Researcher: Which surface of this bacterial Fido domain-containing protein does the antibody Fv cover?

Target: MKDPHWVDARGLILLHAESLAEHGGLWGLRDEAALESSLARARHLRNYRKDADIAALAAAYGWGLIRNHPFNDGNKRVGFLAIGLFLSLNGFRLEVDQIESVQIIRRLAENQIGEKALAEWIRRHLVREK

Starting design: VH: QVQLQESGPGLVAPSQSLSITCTVSGFSLTKYTVNWVRQPPGKGLEWLGMIDNNGNTLYNSALKSRLSISKDNSKSQVFLKMNSLHTDDTARYYCARIDYYRMDYWGQGTTVTVSS VL: DIVLTQSPASLSASVGETVTITCRASGNVYILLAWYQQKQGKSPQLLVYYADELADGVPSRFSGSGSGTQYSLKINSLQPDDFGSYYCQHLAFGTTFGGGTKLEIK

Folding the sequences together gives this model.
């Protein structure tokens, strides 16, 4: 099995900064342990679950960031963007409209959808880059 | 054009309070965070605190008990208050804008001397 | 709080030399580190942000680098206009400045 390309702290922080430039919000990191846990979650899942697919790993990034709240602001948006970044690094993208994307982020943040359900949602919208 | 300008008392007696006003132009205080930084004569920069676009504040932990930062968005003004002044508080006081992860615009600074 | 330690505290160098100033953080600042130049009697000016991005108008002879807890500012081909004080600042968990480096032309 081929090792995925992982999201690192630099990539995530730059992604968060771009999101703030476009949408506003308070800069800065809130919690270092939350940040490290969010970045590590997908790698740990792969280590404990050999059958973890790319959608499950992408969901781990989105879930970890939204739930752990590592930034002072913009955690919901950067959590969703991190799903897209991880998929892109691995030759995939989401095919979904912006309205549905906002709705899934809201449901996740309000505890209306869990990590497994997020992975299933990603799997249904996943396409391979040509 | 983005500008920040500090206005302060110049000379203040020990144990009194310091009040400095930062007047901004070329940007909205509802969109940007403003910081206060001071520099004692011949010494380095010391961050004092900030006020964000929503009015939330964060202070230098060593000075927190003596500092208060507030603003008036409609007047484009940010206010620094420091209580219980000591001669060690003699410094040039700056306000500066943060554009996310950089302090891109600084005022010229205003010198405050704490002396009997 | 994260403490930034700059070294050297002062530095003398000749025009045309290359100098490097370092900034060590007591904890990971995740590339959220900026560099400022301050001339005598003037306000600080931004040189570098995100550890290695040059601010607009800064000459390419300046460069920043680093990650984690170790960062540096390099000035190639030193010019007379480059002497002054240099400060690093982290913007990760709150913010603090380094102690400064005074660069003097010899």
């Amino acid at each position: 099995m081929k090792d995925p390309h992982w999201v690192d702290a630099r990539g995530l922080i730059l992604l968060h900064a771009e999101s703030l430039a476009e949408h506003g919000g308070l800069w800065g990191l809130r919690d270092e342990a939350a940040l490290e846990s969010s970045l590590a979650r997908a790698r740990h899942l792969r280590n404990y679950r050999k059958d973890a697919d790319i959608a499950a790993l992408a969901a781990a990034y989105g879930w970890g960031l939204i739930r752990n709240h590592p930034f002072n602001d913009g955690n919901k948006r950067v959590g969703f963007l991190a799903i897209g970044l991880f998929l892109s690094l691995n030759g995939f993208r989401l095919e979904v409209d912006q309205i549905e994307s906002v709705q899934i982020i809201r449901r996740l943040a309000e505890n209306q959808i869990g990590e497994k359900a997020l992975a299933e949602w990603i799997r249904r919208h996943l396409v391979r880059e040509k | 054009q983005v500008q920040l300008q500090e206005s302060g008392p110049g000379l203040v007696a020990p144990s009194q309070s310091l009040s400095i006003t930062c007047t901004v132009s070329g940007f909205s205080l509802t969109k940007y965070t403003v910081n206060w930084v001071r520099q004692p004569p011949g010494k380095g920069l010391e961050w004092l605190g900030m006020i964000d676009n929503n009015g939330n504040t964060l202070y230098n932990s060593a000075l927190k008990s003596r500092l208060s930062i507030s603003k008036d968005n409609s007047k484009s003004q940010v206010f620094l208050k420091m209580n219980s002044l000591h001669t060690d508080d003699t410094a040039r006081y700056y306000c500066a804008r943060i554009d996310y992860y950089r302090m891109d615009y600084w005022g010229q600074g205003t010198t405050v001397t704490v002396s009997s | 709080d994260i403490v930034l330690t700059q070294s050297p505290a002062s530095l003398s160098a000749s025009v045309g030399e290359t100098v490097t100033i370092t900034c060590r953080a007591s904890g990971n600042v995740y590339i959220l580190l900026a560099w400022y130049q301050q001339k005598q009697g003037k306000s600080p000016q931004l040189l570098v942000y995100y550890a290695d991005e040059l601010a607009d108008g800064v000459p390419s002879r300046f460069s920043g680098s680093g990650s984690g807890t170790q960062y540096s500012l390099k000035i190639n081909s030193l010019q007379p206009d480059d002497f002054g004080s240099y400060y690093c600042q982290h913007l990760a968990f709150g913010t603090t400045f380094g102690g400064g480096t005074k660069l003097e032309i010899k």

Modeller: It covers a helix from Ala9 to His23, the following loop around Trp27, and the next helix at Glu32 to Glu36. H: and L: mark the antibody's heavy and light chains, each numbered sequentially; unprefixed residues are the target's. All structures and binding outcomes here are computed, not measured.

Researcher: Should I prioritize H:Y100L, H:Y101R and L:A92E together?

Modeller: No, predicted binding falls sharply. Originally, H:Tyr100 touches Ala21, H:Tyr101 lies against Ala17, Trp27 and Gly28, and L:Ala92 forms a backbone hydrogen bond with Leu29. The variant cannot be placed reliably, so its contacts are unknown.

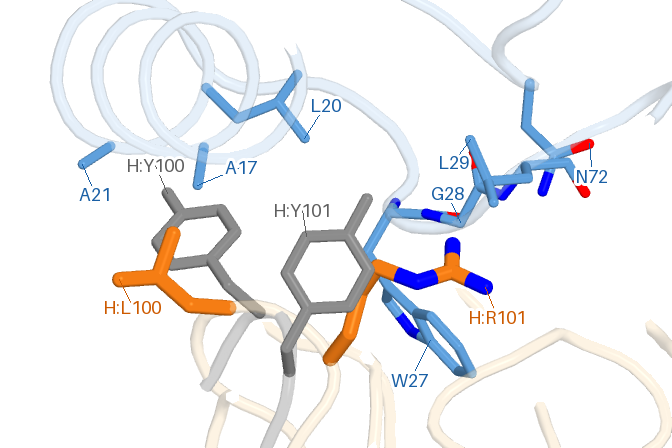
H:Y101R and H:Y100L on the earlier pose near Ala21 and Trp27, with old side chains gray, new ones orange and target residues blue. These views use one predicted model apiece and draw its polar contacts as dashes; the description keeps to bonds found in a majority of the models.

Researcher: Is binding gained or reduced with H:Y100F, H:Y101E and L:A92P?

Modeller: Greatly reduced in the prediction, again without a dependable pose. Glutamate cannot reproduce H:Tyr101's ring contacts or, probably, its hydrogen bond to the Gly28 backbone, and proline lacks a backbone NH. Either could contribute.

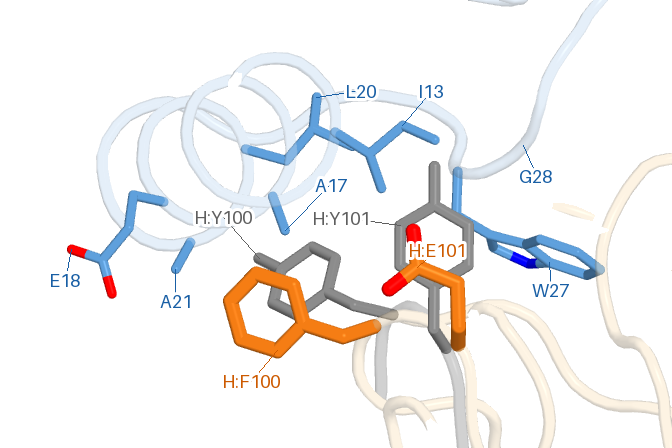
H:Y101E and H:Y100F on the earlier pose near Ala17, Ala21 and Trp27.

Researcher: Which direction does affinity move with H:T33V, H:D52S and H:Y100R?

Modeller: Upward, as modelled, making this the best design so far. H:Arg100 keeps the Ala21 contact, reaches Ala17 and forms a salt bridge with Glu18. H:Val33 meets Trp27, which threonine only grazed, and H:Ser52 stays against Leu26. Charge pairing and nonpolar contact may both help.

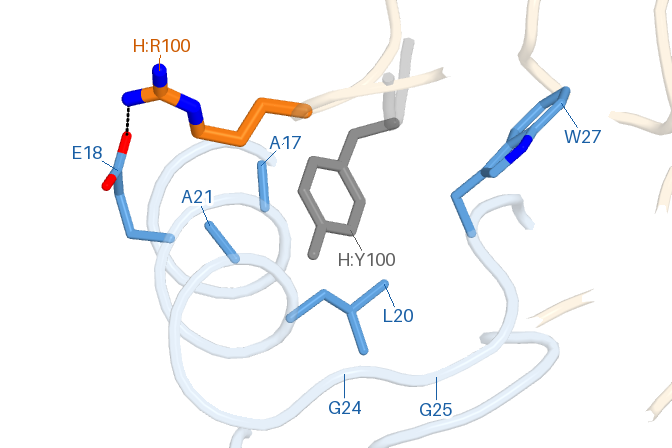
H:Y100R beside Ala17, Glu18 and Ala21.

Researcher: Is L:I31L worth prioritizing on that design?

Modeller: No, predicted binding falls. Both side chains rest against Arg10, and the heavy chain even gains contacts, so the contacts don't explain the loss.

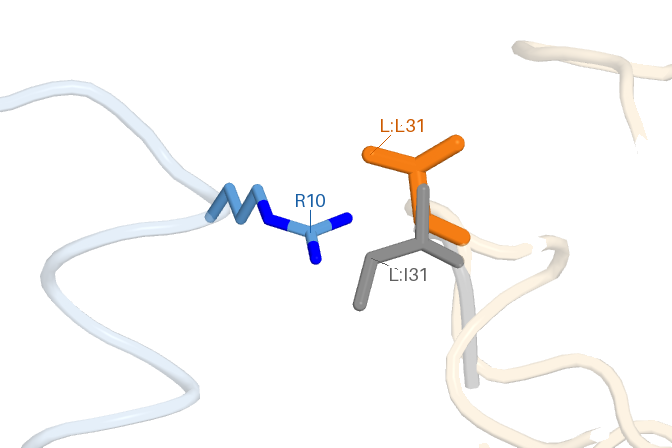
L:I31L beside Arg10.

Researcher: Do H:S52Q, H:N54H and L:Y50F gain or lose binding?

Modeller: Neither; it is predicted to stay about level, so they aren't kept. L:Phe50 retains the Leu14 contact and adds Ala17, suggesting the hydroxyl is dispensable. H:Gln52 still touches Leu26, but H:His54 loses a faint Gly25 contact and H:Asn53 lets go of Gly24 and Gly25.

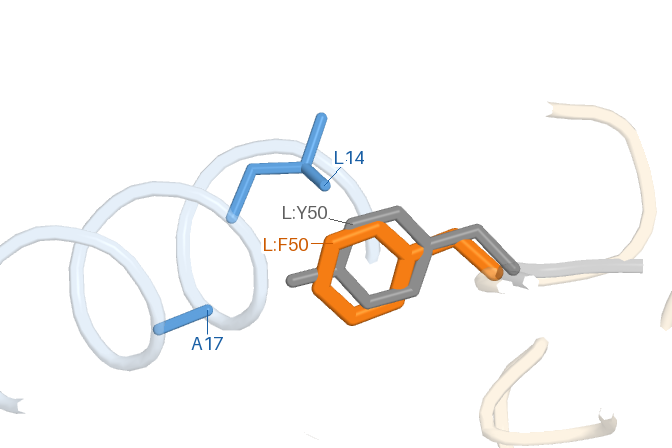
L:Y50F beside Leu14 and Ala17.

Researcher: Where does affinity go with H:N53L, H:D99E and L:Y50E?

Modeller: Far downward in the prediction, with no trustworthy pose. Leucine cannot make H:Asn53's side-chain hydrogen bond to the Gly25 backbone, and L:Glu50 would put charge beside nonpolar Leu14. H:Asp99 only brushed Ala21, so I suspect the other two.

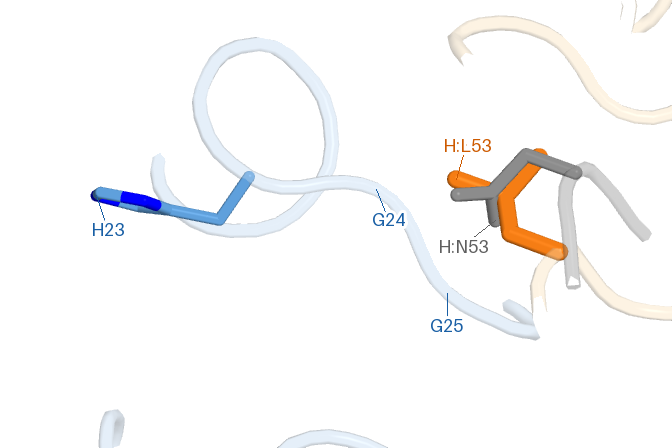
H:N53L near His23, Gly24 and Gly25.

Researcher: Should I prioritize H:I98G, H:R102K and L:L33F?

Modeller: Yes, predicted binding rises, and this becomes the best design so far. H:Gly98 gives up most of isoleucine's contact with Trp27, H:Lys102 only skims that ring, and L:Phe33 makes no lasting target contact. The benefit may be indirect: H:Asn56 now touches Leu26 and hydrogen-bonds to Asp73.

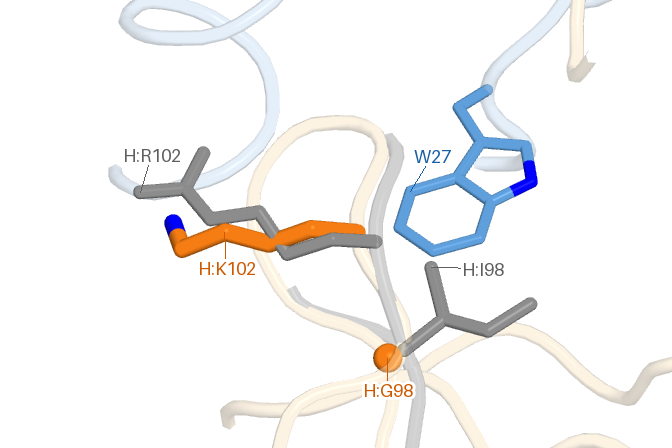
H:I98G and H:R102K around Trp27.

Researcher: Is binding gained or reduced with H:M50V, H:R100F and H:Y101T?

Modeller: The predicted reduction is large, and the pose is uncertain. Valine shortens the side chain that reached Leu26 and Trp27, and phenylalanine cannot pair with Glu18. Threonine removes H:Tyr101, which in the best design so far hydrogen-bonds to both His16 and Gly28.

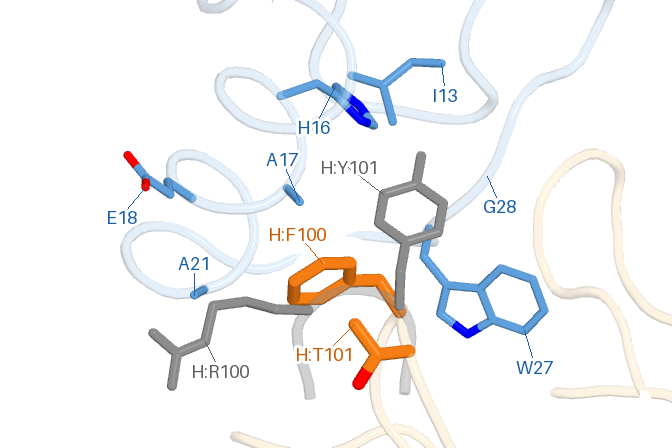
H:R100F and H:Y101T near His16, Glu18 and Trp27.

Researcher: Which way does affinity move with H:N54Y, H:L58N and H:G98L?

Modeller: Downward, as computed. H:Tyr54 gains a hydrogen bond to the His23 backbone and H:Leu98 restores contact with Trp27, but H:Asn58 loses Leu26. The hydrogen bonds to Asp73 and His16 also disappear, perhaps because added bulk changes how the loops sit.

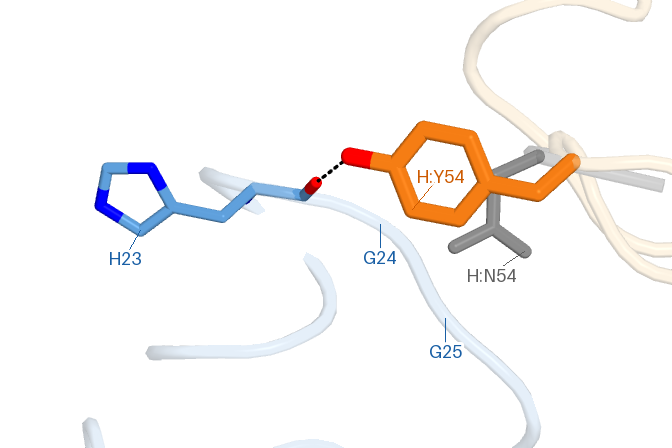
H:N54Y beside His23, Gly24 and Gly25.

Researcher: Do H:S52F, H:N53H and H:Y101I deserve priority?

Modeller: No, predicted binding drops steeply, and no reliable pose emerges. Two rings replace smaller polar residues against Gly24 to Leu26, possibly crowding that loop. Isoleucine is hydrophobic but cannot supply H:Tyr101's hydrogen bonds.

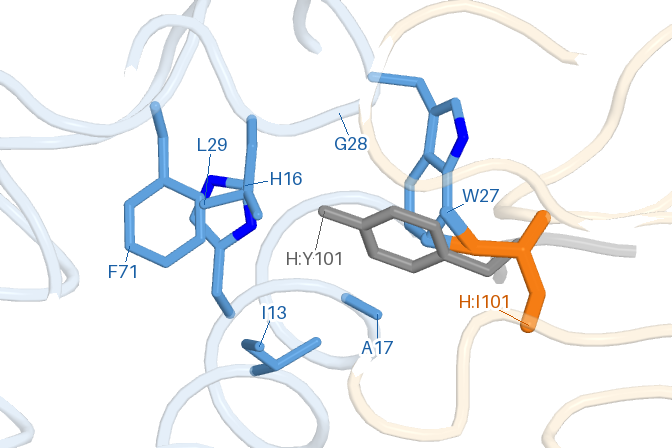
H:Y101I near His16, Trp27 and Gly28.

Researcher: Is binding gained or lost with H:L58Q, H:Y101S and L:I31W?

Modeller: Much is lost in the prediction, and the binder shifts. H:Gln58 trades Leu26 for Trp27 and backbone hydrogen bonds, while L:Trp31 still touches Arg10. H:Ser101 makes no stable contact, suggesting that a hydroxyl needs tyrosine's reach here.

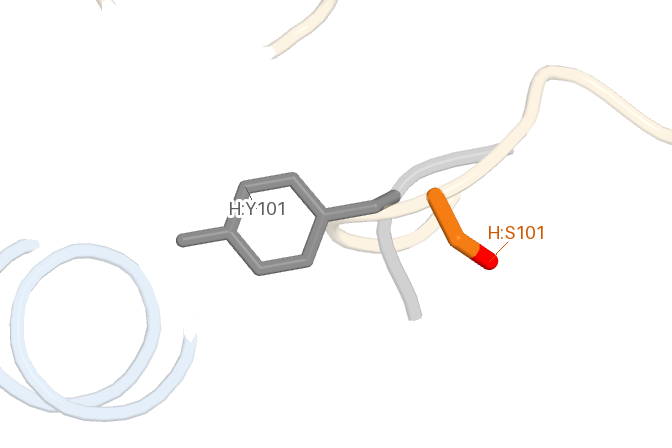
H:Y101S with the old binder laid onto the new pose, no target residue being close enough to draw.

Researcher: Which direction does affinity take with H:S52T?

Modeller: Upward, by prediction, giving a new best design so far. Threonine touches Gly25 and Leu26 as serine did. H:Asn54 takes over the Gly25 backbone hydrogen bond from H:Asn53, and H:Val33 regains Trp27. The extra methyl may subtly reseat the binder's loop.

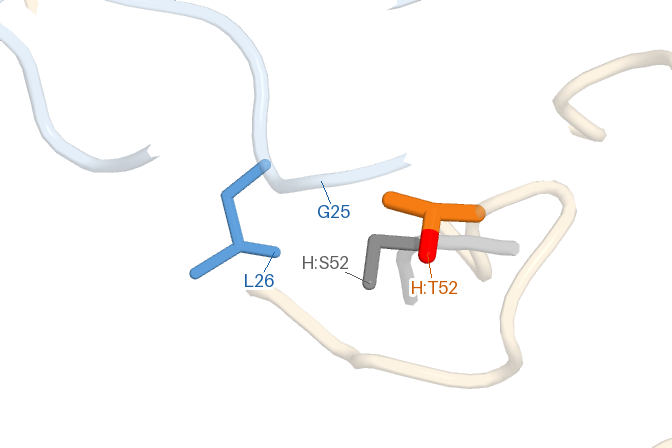
H:S52T beside Gly25 and Leu26.

Researcher: Should I prioritize H:T52Q, H:K102R and L:N28I?

Modeller: No, modelled binding falls. H:Gln52 keeps both neighbours, but H:Asn54 loses Gly24 and Gly25. L:Ile28 swaps a hydrogen bond to Glu32 for simple contact, and H:Arg102, like lysine, hardly reaches Trp27. Glutamine was tolerated earlier in other company, so it may not be the cause.

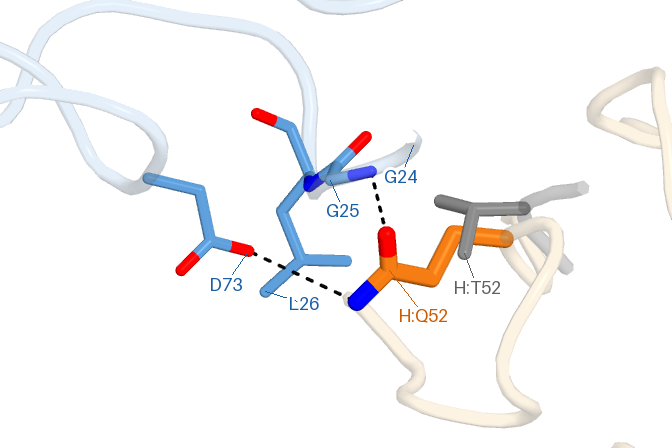
H:T52Q near Gly25, Leu26 and Asp73.

Researcher: Is binding gained or reduced with L:L32G?

Modeller: Sharply reduced, as predicted, with no convincing pose. This single substitution removes the leucine resting on Ile13. Glycine probably leaves a hydrophobic gap and may loosen the loop carrying L:Tyr30.

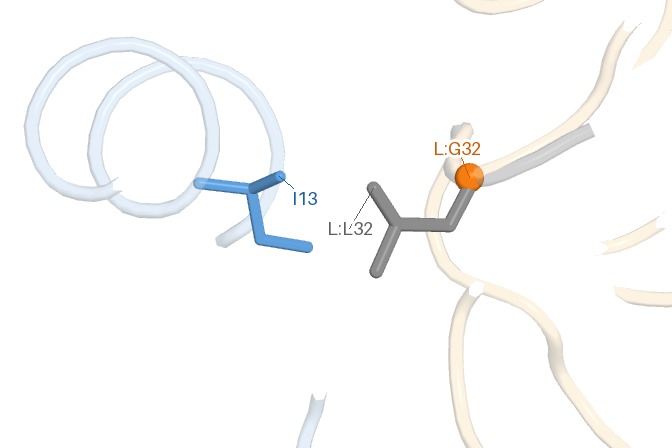
L:L32G beside Ile13.

Researcher: Where does affinity move with H:T57M, H:L58H and L:L32T?

Modeller: Far downward in the model. H:Met57 loses a marginal Leu26 contact, H:His58 gains a firmer one, and the Gly25 hydrogen bond returns to H:Asn53. L:Thr32 still touches Ile13, but a smaller, more polar residue may cover it poorly, consistent with the glycine result.

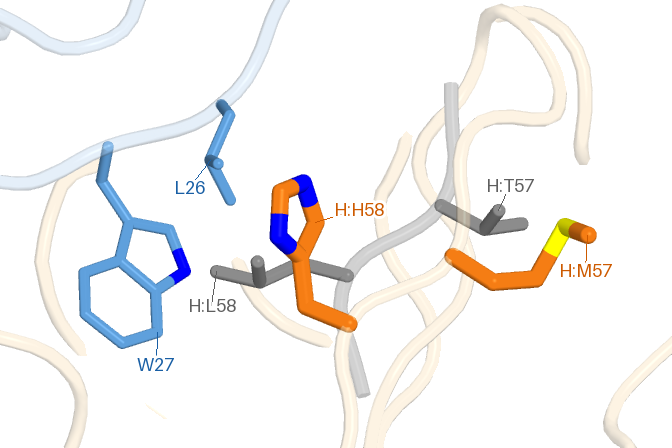
H:L58H and H:T57M near Leu26 and Trp27.

Researcher: Should I give priority to H:K31R, L:Y30G and L:Y50N?

Modeller: No, predicted binding falls heavily. L:Tyr30 spans Ala9, Ile13, Leu29, Glu32, Leu35 and Glu36, hydrogen-bonding to Glu36; glycine keeps none of this, the likeliest cause. L:Asn50 exchanges Leu14 for a backbone hydrogen bond to Arg10, while H:Arg31, like lysine, just grazes Ala21.

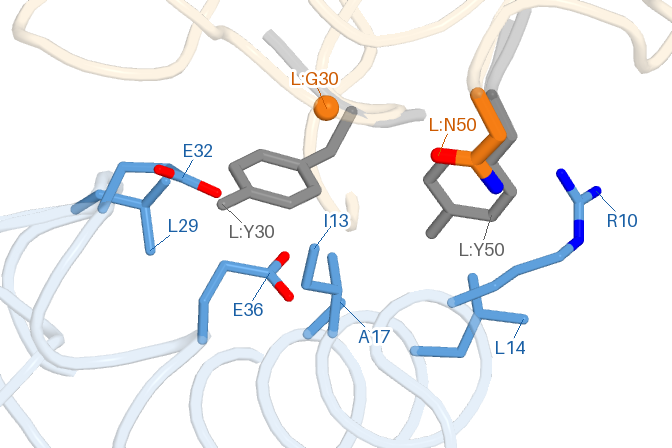
L:Y30G and L:Y50N near Arg10, Leu14 and Glu36.

Researcher: Is binding gained or reduced with H:L58A, L:Y30F and L:Y50L?

Modeller: Reduced, by prediction. L:Phe30 keeps much of tyrosine's footprint but loses Ala9, Ile13 and the Glu36 hydrogen bond. L:Leu50 leaves Leu14 for a backbone hydrogen bond to Arg10, and H:Ala58 remains peripheral. The retained ring may explain why the drop is milder than with glycine.

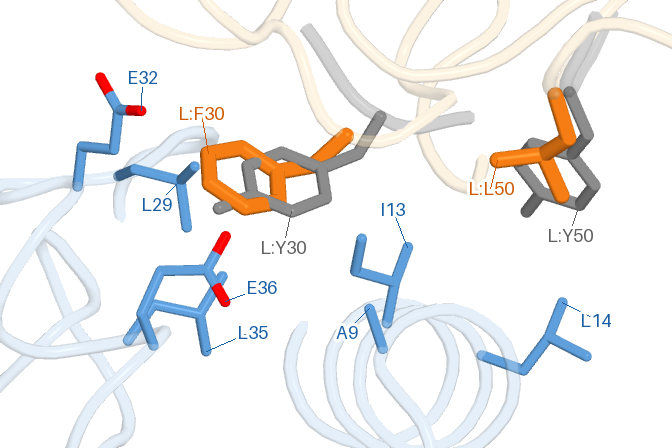
L:Y30F and L:Y50L near Ile13, Leu14 and Glu36.

Researcher: Which design is best overall?

Modeller: The one carrying H:T33V, H:D52T, H:I98G, H:Y100R, H:R102K and L:L33F. It is predicted to bind far better than the start, with a confidently modelled interface.

Final design: VH: QVQLQESGPGLVAPSQSLSITCTVSGFSLTKYVVNWVRQPPGKGLEWLGMITNNGNTLYNSALKSRLSISKDNSKSQVFLKMNSLHTDDTARYYCARGDRYKMDYWGQGTTVTVSS VL: DIVLTQSPASLSASVGETVTITCRASGNVYILFAWYQQKQGKSPQLLVYYADELADGVPSRFSGSGSGTQYSLKINSLQPDDFGSYYCQHLAFGTTFGGGTKLEIK

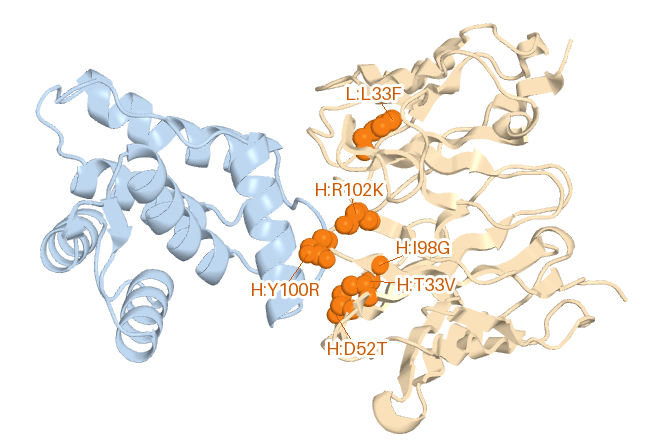
The final complex, with the target pale blue, the binder pale orange and side chains differing from the start as orange spheres.

Researcher: What does this target want from a binder?

Modeller: The predictions favor tyrosines at H:101, against His16, Trp27 and Gly28, and at L:30, between the helices. They also favor leucine at L:32 on Ile13, isoleucine over leucine at L:31, and an aromatic ring at L:50 on Leu14. H:Arg100 pairs with Glu18, while L:Asp52 and L:Glu53 pair with Arg10, although those two acids go untested. Along Gly24 to Leu26, the favored arrangement is threonine at H:52 with asparagines nearby for backbone hydrogen bonds.

Avoid shrinking L:Tyr30 or L:Leu32, or replacing H:Tyr101. Every variant lacking H:Tyr101 fares far worse in the predictions, though each carries other substitutions too.